Designing a minibinder against a PadR domain

An arginine at the end of a glycine-rich loop is the landmark of this site, on a PadR N-terminal domain-containing transcription regulator from Nostocales. Nearby lie more arginines and a patch of aromatic side chains.

Target sequence: MGDTTTKKVREAAYPLSDLEEIILSVLSGRDKLYGLQISKTIEAGSGGKLQIGFGSLYPALRRLEARKLVESQWGDEEPEERGGARRRYYKITSSGEEVLREKINIRESIAKYEPVIA

Starting binder, 67 residues: KKEVKEKLEKKLKEAEKNGFNEDELEAYAEDLFDQLDLDDDEEVEFWGMVDKFLKKIKKKEEEEEEQ

Predicted starting complex, target first:
């Protein structure tokens, strides 16, 4: 049936912060991206309205990775061009896609629901 | 803690002076971060410092293109 009720509720119903949702939206359906790409994609995709610095971005990526909603790896396809510096790439997991989709669906469902009479 | 912040600032300033662009500085910063065993508060400060230097590099690149 499942694990402890507390764990199941936290994974299924734990709210994403606004930034975490935006990051998952950037990664959804795409190949791996590194931090600067994610930051620039958020800025460009928001028409310049959202400017996310690394001081906010990387802690959010760590929280998402701790929840297994994203995963990361060091790049290895371009070792000689980096002069000894490697780049860390992030990719959304299937769990991350599910959490993102569920949050969007819940929001739309609530928005369309006839207000209950208290 | 203060000593780590001062060493980090020196390394980023040197990279800026050596002509790193945004992409190169980001990669350098990721490598530096991996080498440092920072706690959560130190990580926020680390990336905040990197943001500061990325802004400087971006401003320099814009000024050079105007000429």
């Amino acid at each position: 049936m499942g694990d402890t009720t507390t764990k199941k509720v936290r994974e299924a119903a734990y709210p994403l912060s606004d930034l975490e949702e935006i990051i998952l939206s950037v990664l959804s359906g795409r190949d791996k991206l590194y931090g600067l790409q994610i930051s620039k994609t958020i800025e460009a995709g928001s028409g310049g309205k959202l400017q996310i610095g690394f001081g906010s971005l990387y802690p959010a990526l760590r929280r998402l990775e701790a929840r297994k909603l994203v995963e990361s790896q060091w790049g290895d396809e371009e070792p000689e061009e980096r002069g000894g510096a490697r780049r860390r790439y992030y990719k959304i997991t299937s769990s991350g896609e599910e959490v993102l989709r569920e949050k969007i669906n819940i929001r739309e469902s609530i928005a369309k629901y006839e207000p209950v009479i208290a | 803690k203060k000593e780590v912040k001062e060493k980090l600032e020196k390394k980023l300033k040197e990279a800026e002076k050596n002509g790193f662009n945004e992409d190169e500085l980001e990669a350098y910063a990721e490598d530096l971060f991996d080498q440092l065993d920072l706690d959560d508060d130190e990580e926020v400060e680390f990336w905040g410092m990197v943001d500061k230097f990325l802004k400087k590099i971006k401003k320099k690149e814009e000024e050079e293109e105007e000429q």

All structures and effects on binding here are a model's predictions, plausible estimates that have not been measured.

That arginine is the target's Arg87. The binder's second helix runs past it and the target's Tyr34, Leu36 and Tyr58, while the third helix faces the target's Phe54 and Arg62. Every swap is in the binder, and each mutant is made from and compared with the template, the best design so far.

What does Asp23Glu, in the second helix, do to the starting design?

Result: The mutant ranks higher and becomes the template. Like the aspartate, Glu23 hydrogen-bonds to the target's Tyr34 and forms a salt bridge with Arg87. It gives up a backbone hydrogen bond to Arg87 but packs against Tyr34 and Leu36. The extra methylene probably adds nonpolar contact while keeping the charge well placed.

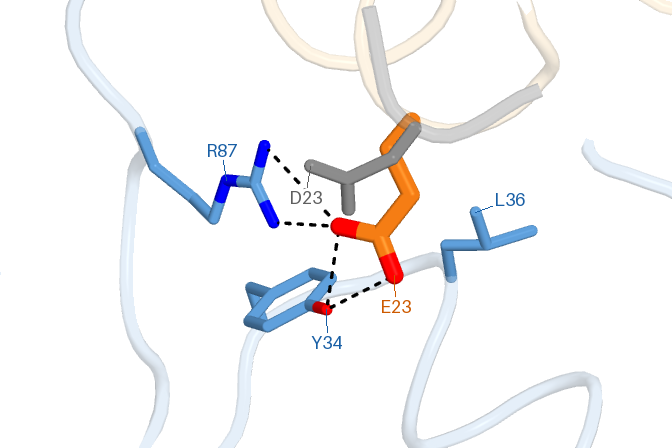
Asp23Glu beside the target's Tyr34, Leu36 and Arg87, with the old side chain gray, the new one orange and target residues blue. In every panel, a dashed line is a polar contact in that particular model; the description keeps to bonds found in a majority of the models.

How does Val44Asp, in the third helix, fare?

Result: Predicted affinity is lower. Valine rests on the target's Pro59, whereas aspartate forms a salt bridge with Arg62, and binder Ala27 gains contact with Arg87. Binder Asp40 and Glu43 already pair with Arg62, so another acid may not repay the lost packing.

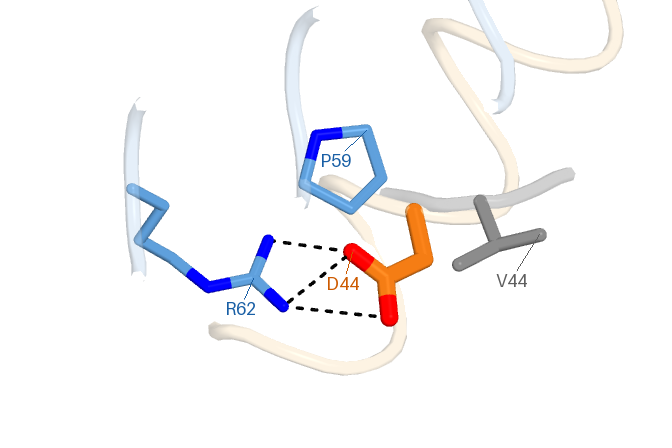
Val44Asp with the target's Pro59 and Arg62.

What follows from Glu22Asp and Glu23Trp, neighbors in the second helix?

Result: The predicted effect is negative. Asp22 keeps the salt bridge to the target's Lys40 and adds contact with Leu36. Trp23 lies against Tyr34, Leu36 and Arg87, with a backbone hydrogen bond to Arg87, but lacks glutamate's salt bridge and its hydrogen bond to Tyr34. That loss is a likely cause, though neither swap is isolated.

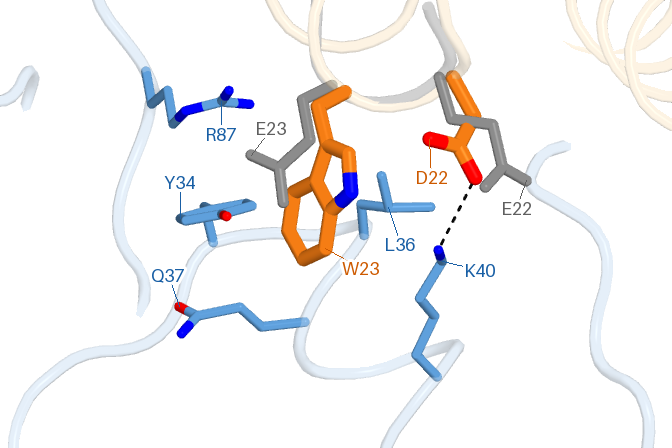
Glu22Asp and Glu23Trp near the target's Tyr34, Leu36, Lys40 and Arg87.

And if Glu22Asp is paired with Asp34Val, farther along that helix?

Result: This pair ranks lower. Asp22 again touches the target's Leu36 and pairs with Lys40, and Val34 sits on Trp74 as the aspartate did. The contacts do not explain the drop.

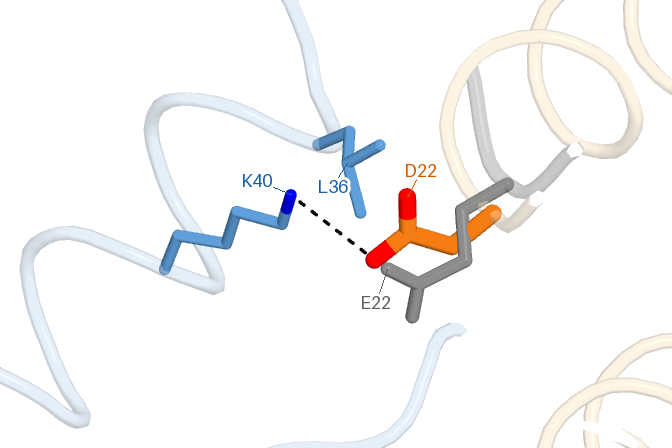
Glu22Asp with the target's Leu36 and Lys40.

What is the effect of Glu23Ile alone?

Result: Predicted affinity is lower. Isoleucine packs against the target's Tyr34, Leu36 and Arg87, but cannot make glutamate's hydrogen bond or salt bridge. Binder Phe20 gains contact with Gly83, and Glu26 packs on Gly35 and hydrogen-bonds to its backbone. These gains apparently cannot replace the acid at position 23.

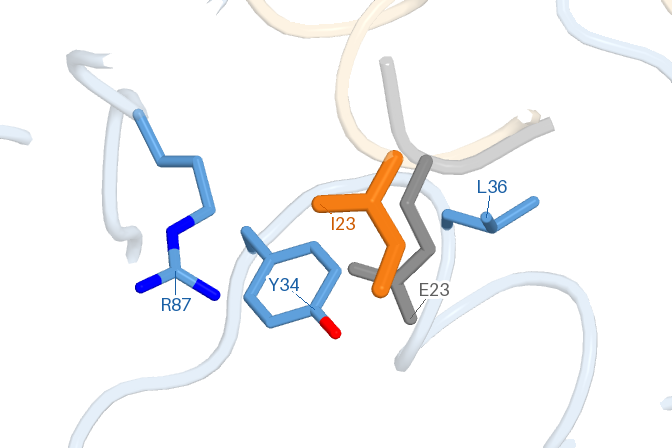
Glu23Ile among the target's Tyr34, Leu36 and Arg87.

How does Glu23Ile do alongside Leu54Ala, in the third helix?

Result: The mutant ranks lower than the template. Ile23 again lacks the polar bonds, and now misses the target's Tyr34 altogether. Ala54 still touches the target's Phe54, with less surface to offer, and binder Asp51 loses its hydrogen bond to the Gly55 backbone. Binder residues 20, 22 and 26 gain contacts. Since Glu23Ile is unfavorable by itself, the alanine's share is unclear.

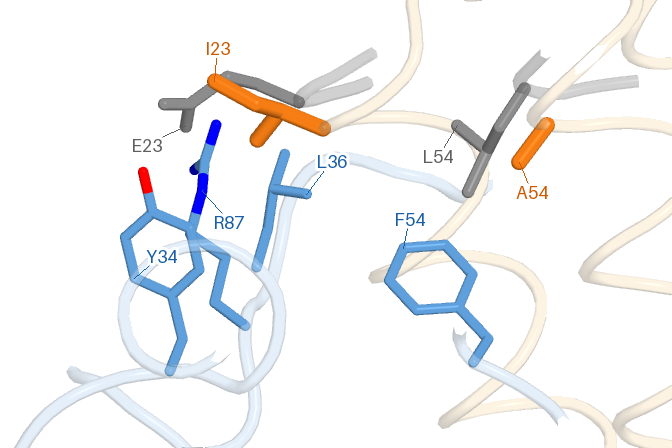
Glu23Ile and Leu54Ala with the target's Tyr34, Leu36, Phe54 and Arg87.

What about Glu23Tyr with Asp34Ile?

Result: The predicted effect is strongly negative. Tyr23 packs against the target's Tyr34 and Leu36 and makes a backbone hydrogen bond to Arg87, but the salt bridge and the hydrogen bond to Tyr34 disappear. Ile34 keeps the contact with Trp74. Both swaps remove acids facing an arginine-rich surface, which may account for the size of the drop.

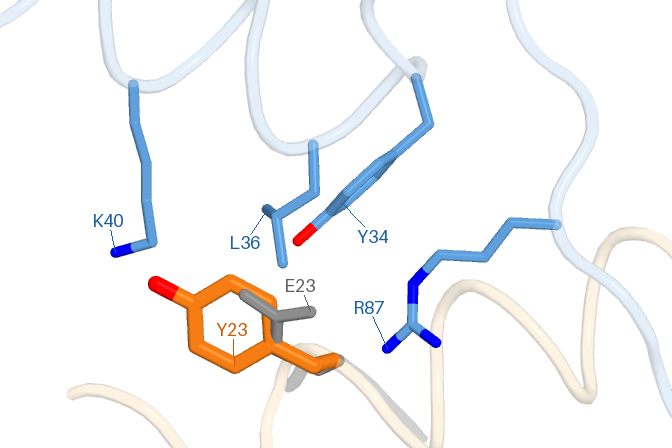
Glu23Tyr near the target's Tyr34, Leu36, Lys40 and Arg87.

What happens when Glu26His, in the second helix, is combined with Val44Asp?

Result: Predicted affinity is higher, and both swaps enter the template. His26 keeps glutamate's packing on the target's Leu36 and Phe54 and its hydrogen bond to Tyr58, while adding contact with Tyr34 and a hydrogen bond to Arg87. Asp44 again trades Pro59 for Arg62. Elsewhere, binder Tyr28 meets Gly83 through packing and a backbone hydrogen bond, and Glu22 reaches Leu36, while Glu23 and Glu30 lose packing on Tyr34 and Tyr58, respectively. Val44Asp alone ranks lower, so histidine is the likely source of the gain, its ring offering both a flat face and polar nitrogens.

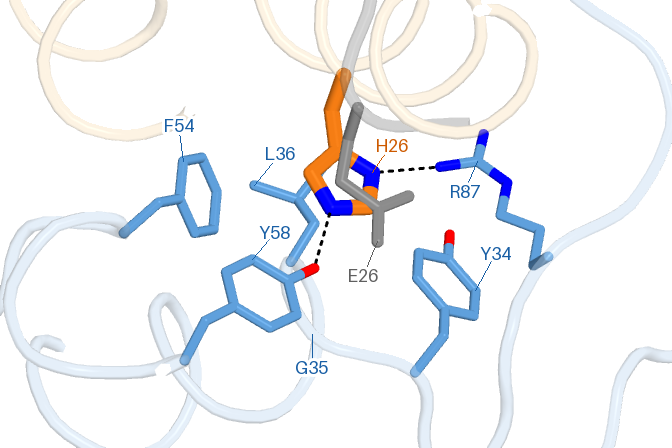
Glu26His amid the target's Tyr34, Leu36, Phe54, Tyr58 and Arg87.

How does the next residue along respond to Ala27Asp?

Result: The mutant ranks far lower. Alanine nestles against the target's Gly83, whereas aspartate forms a salt bridge with Arg87. Binder His26 loses its hydrogen bond to that arginine, and Asn18 and Tyr28 lose backbone hydrogen bonds to Arg82 and Gly83. The larger, charged group seems to disturb the fit against the loop.

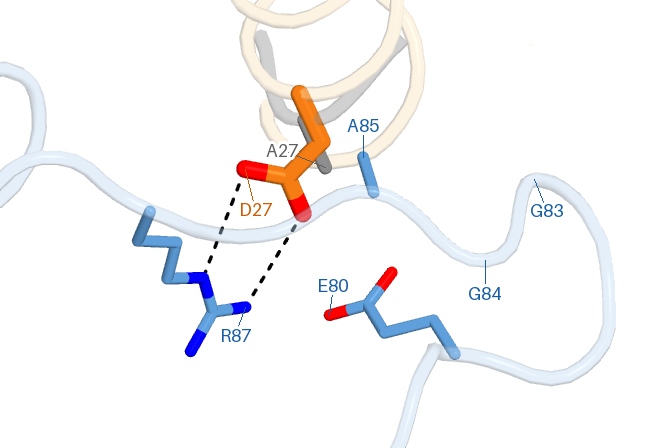
Ala27Asp beside the target's Gly83, Gly84, Ala85 and Arg87.

What comes of Tyr28Leu and Asp31Thr, both facing that loop?

Result: Predicted affinity is lower. Leu28 only grazes the target's Gly83, without tyrosine's backbone hydrogen bond, and Thr31 brushes Ala85 where aspartate packed on Gly84. Binder Glu30 gains a salt bridge to Arg87 but loses its hydrogen bond to Tyr58, and His26 leaves Tyr34. A looser hold on the loop is a plausible cause.

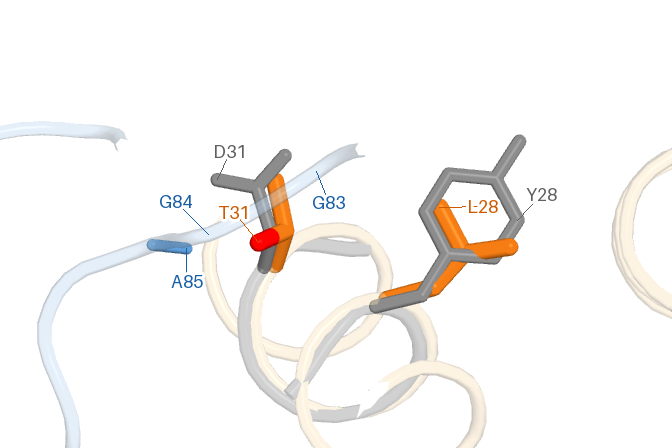
Tyr28Leu and Asp31Thr with the target's Gly83, Gly84 and Ala85.

How do Ala27Phe and Asp31Phe fare on the same face?

Result: Their predicted effect is large and negative. Phe27 lies on the target's Tyr34 and Arg87 in place of Gly83, while Phe31 exchanges packing on Gly84 for a faint contact with Ala85. Binder His26 loses its contact with Tyr34 and its hydrogen bond to Arg87, and Glu30 loses its bond to the Arg88 backbone. The rings may crowd this polar network.

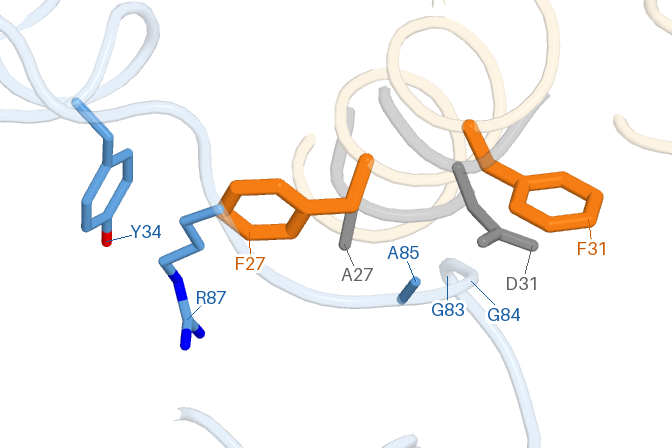
Ala27Phe and Asp31Phe near the target's Tyr34, Gly83, Gly84, Ala85 and Arg87.

What do Asp40Lys and Asp51Tyr do in the third helix?

Result: Predicted affinity is much lower, and the binder cannot be placed reliably. In the template, Asp40 pairs with the target's Arg62, while Asp51 packs on Gly53 and Phe54 and hydrogen-bonds to the backbone of Phe54 and Gly55. Lysine might be repelled by the arginine, and tyrosine might not fit against the backbone, but either explanation is a guess.

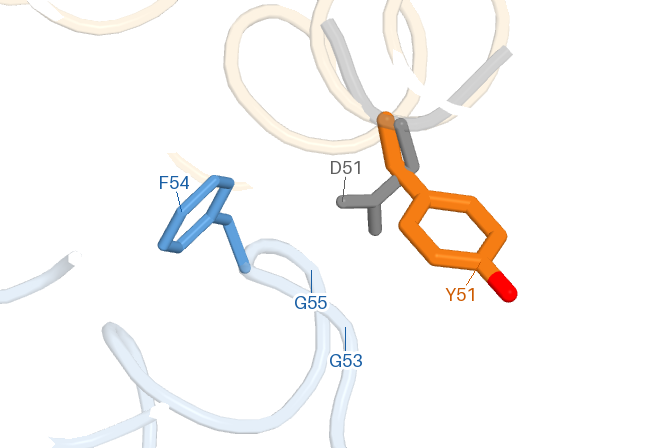
Asp51Tyr, laid onto the template's pose, with the target's Gly53, Phe54 and Gly55.

Where does Ala27Ile rank?

Result: It ranks far lower. Isoleucine contacts the target's Arg87 in place of Gly83. Binder Asp31 gains contact with Ala85, but Glu22 leaves Leu36, and His26 loses both Tyr34 and its hydrogen bond to Arg87. Every larger residue tried at position 27 breaks that bond, suggesting that space there is tight.

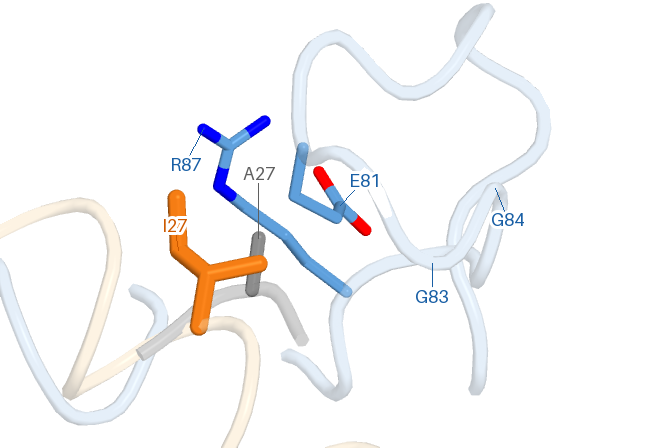
Ala27Ile near the target's Glu81, Gly83, Gly84 and Arg87.

What is the effect of Gly19Arg, in the loop before the second helix, with His26Met?

Result: The predicted effect is strongly negative. Gly19 lightly touches the target's Arg82, whereas Arg19 finds no stable partner. Met26 packs against Leu36, Phe54 and Tyr58 but lacks histidine's hydrogen bonds to Tyr58 and Arg87. Binder Glu43 gains packing on Arg62, and Asp34 loses a salt bridge to Arg86. The missing bonds and the added positive charge could both contribute.

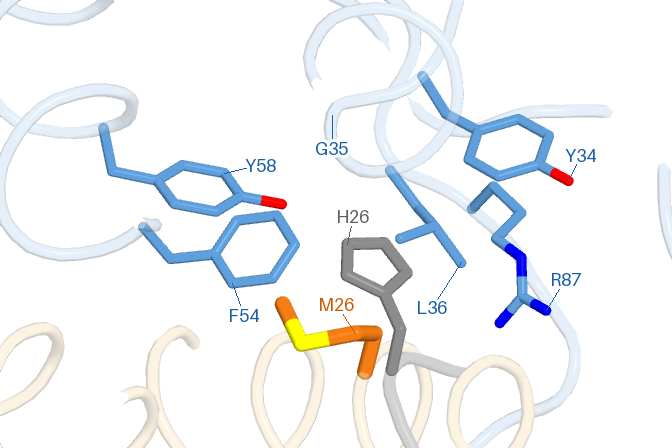
His26Met with the target's Tyr34, Leu36, Phe54, Tyr58 and Arg87.

What follows from Asp31Asn and Phe33Ser, in the second helix?

Result: The mutant ranks higher and becomes the template. Where aspartate packed on the target's Gly84, Asn31 hydrogen-bonds to the Arg86 backbone. Phe33 only skims Arg88, and serine has no lasting contact. Binder His26 loses its packing on Tyr34. An amide can donate as well as accept hydrogen bonds, which may suit exposed loop backbone, but neither swap can be credited alone.

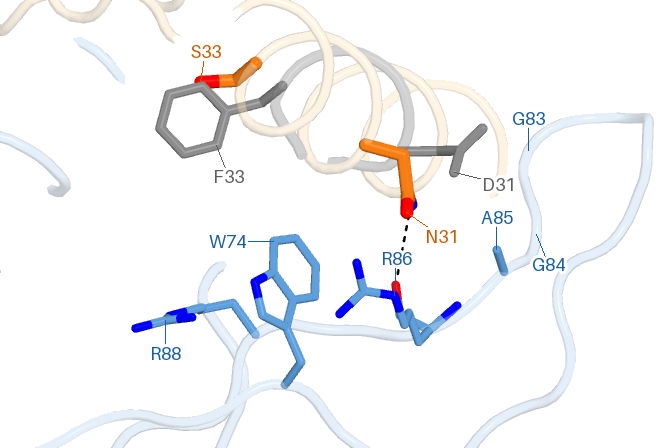
Asp31Asn and Phe33Ser near the target's Gly84, Ala85, Arg86 and Arg88.

How do Glu24Ile and Glu30Trp, in that helix, compare with the template?

Result: Predicted affinity is far lower, and no dependable binding position emerges. In the template, Glu24 forms a salt bridge with the target's Arg82, while Glu30 packs on Trp74 and hydrogen-bonds to Tyr58 and the Arg88 backbone. Replacing both acids with bulky, largely nonpolar groups presumably removes these anchors.

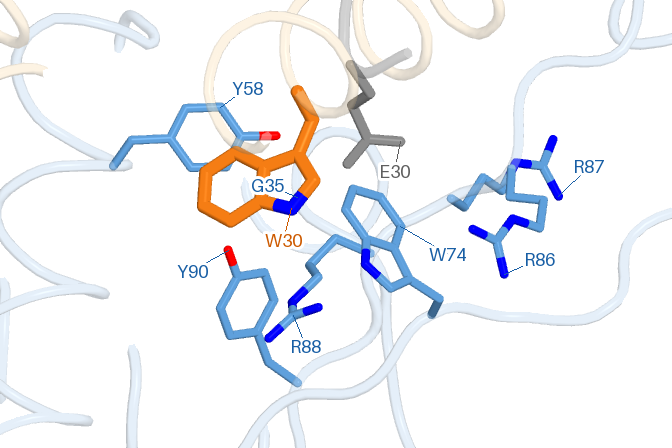
Glu30Trp with the target's Tyr58, Trp74, Arg87 and Arg88.

What about Glu30Asp with Asp51Asn?

Result: The pair ranks lower. The shorter Asp30 keeps the target's Trp74 and the Arg88 backbone but no longer hydrogen-bonds to Tyr58. Asn51 retains the bond to the Phe54 backbone, losing the one to Gly55 and the packing on Gly53 and Phe54. Binder His26 and Val50 gain contacts, while Lys58 loses its salt bridge to the target's Glu43. Reach at position 30 and charge at 51 may both matter.

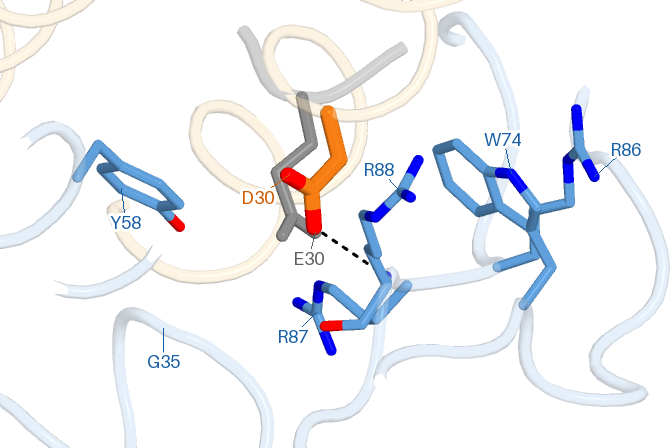
Glu30Asp with the target's Tyr58, Trp74, Arg87 and Arg88.

The best design overall carries Asp23Glu, Glu26His, Asp31Asn, Phe33Ser and Val44Asp. It ranks far higher than the starting binder, and its interface is predicted with confidence.

Final binder: KKEVKEKLEKKLKEAEKNGFNEEELHAYAENLSDQLDLDDDEEDEFWGMVDKFLKKIKKKEEEEEEQ

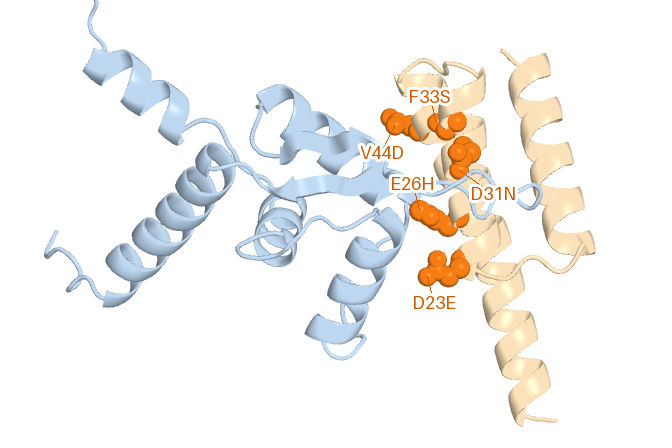
The final complex, with the target pale blue, the binder pale orange and side chains that differ from the start as orange spheres.

The predictions favor a binder that meets this target's arginines with acids and its exposed backbone with well-placed polar groups. The clearest preferences are in the second helix: glutamate at 23 for the target's Tyr34 and Arg87, histidine at 26 to pack on Leu36 and Phe54 while bonding to Tyr58 and Arg87, and a small alanine at 27 against the loop. Evidence from paired swaps also supports keeping binder Glu24 for Arg82, Tyr28 for Gly83, Glu30 for Tyr58 and the Arg88 backbone, Asn31 for the Arg86 backbone, and Asp34 for Trp74 and Arg86.

In the third helix, the favored design has acids facing the target's Arg62, Asp51 against the backbone of Phe54 and Gly55, and nonpolar cover for Phe54 from binder Leu54 and the untested Trp47. The predictions argue against nonpolar or aromatic replacements at 23, added bulk at 27 and extra positive charge near the arginines. They also caution against adding acids indiscriminately: alone, aspartate at 27 or 44 gains a salt bridge yet lowers predicted affinity.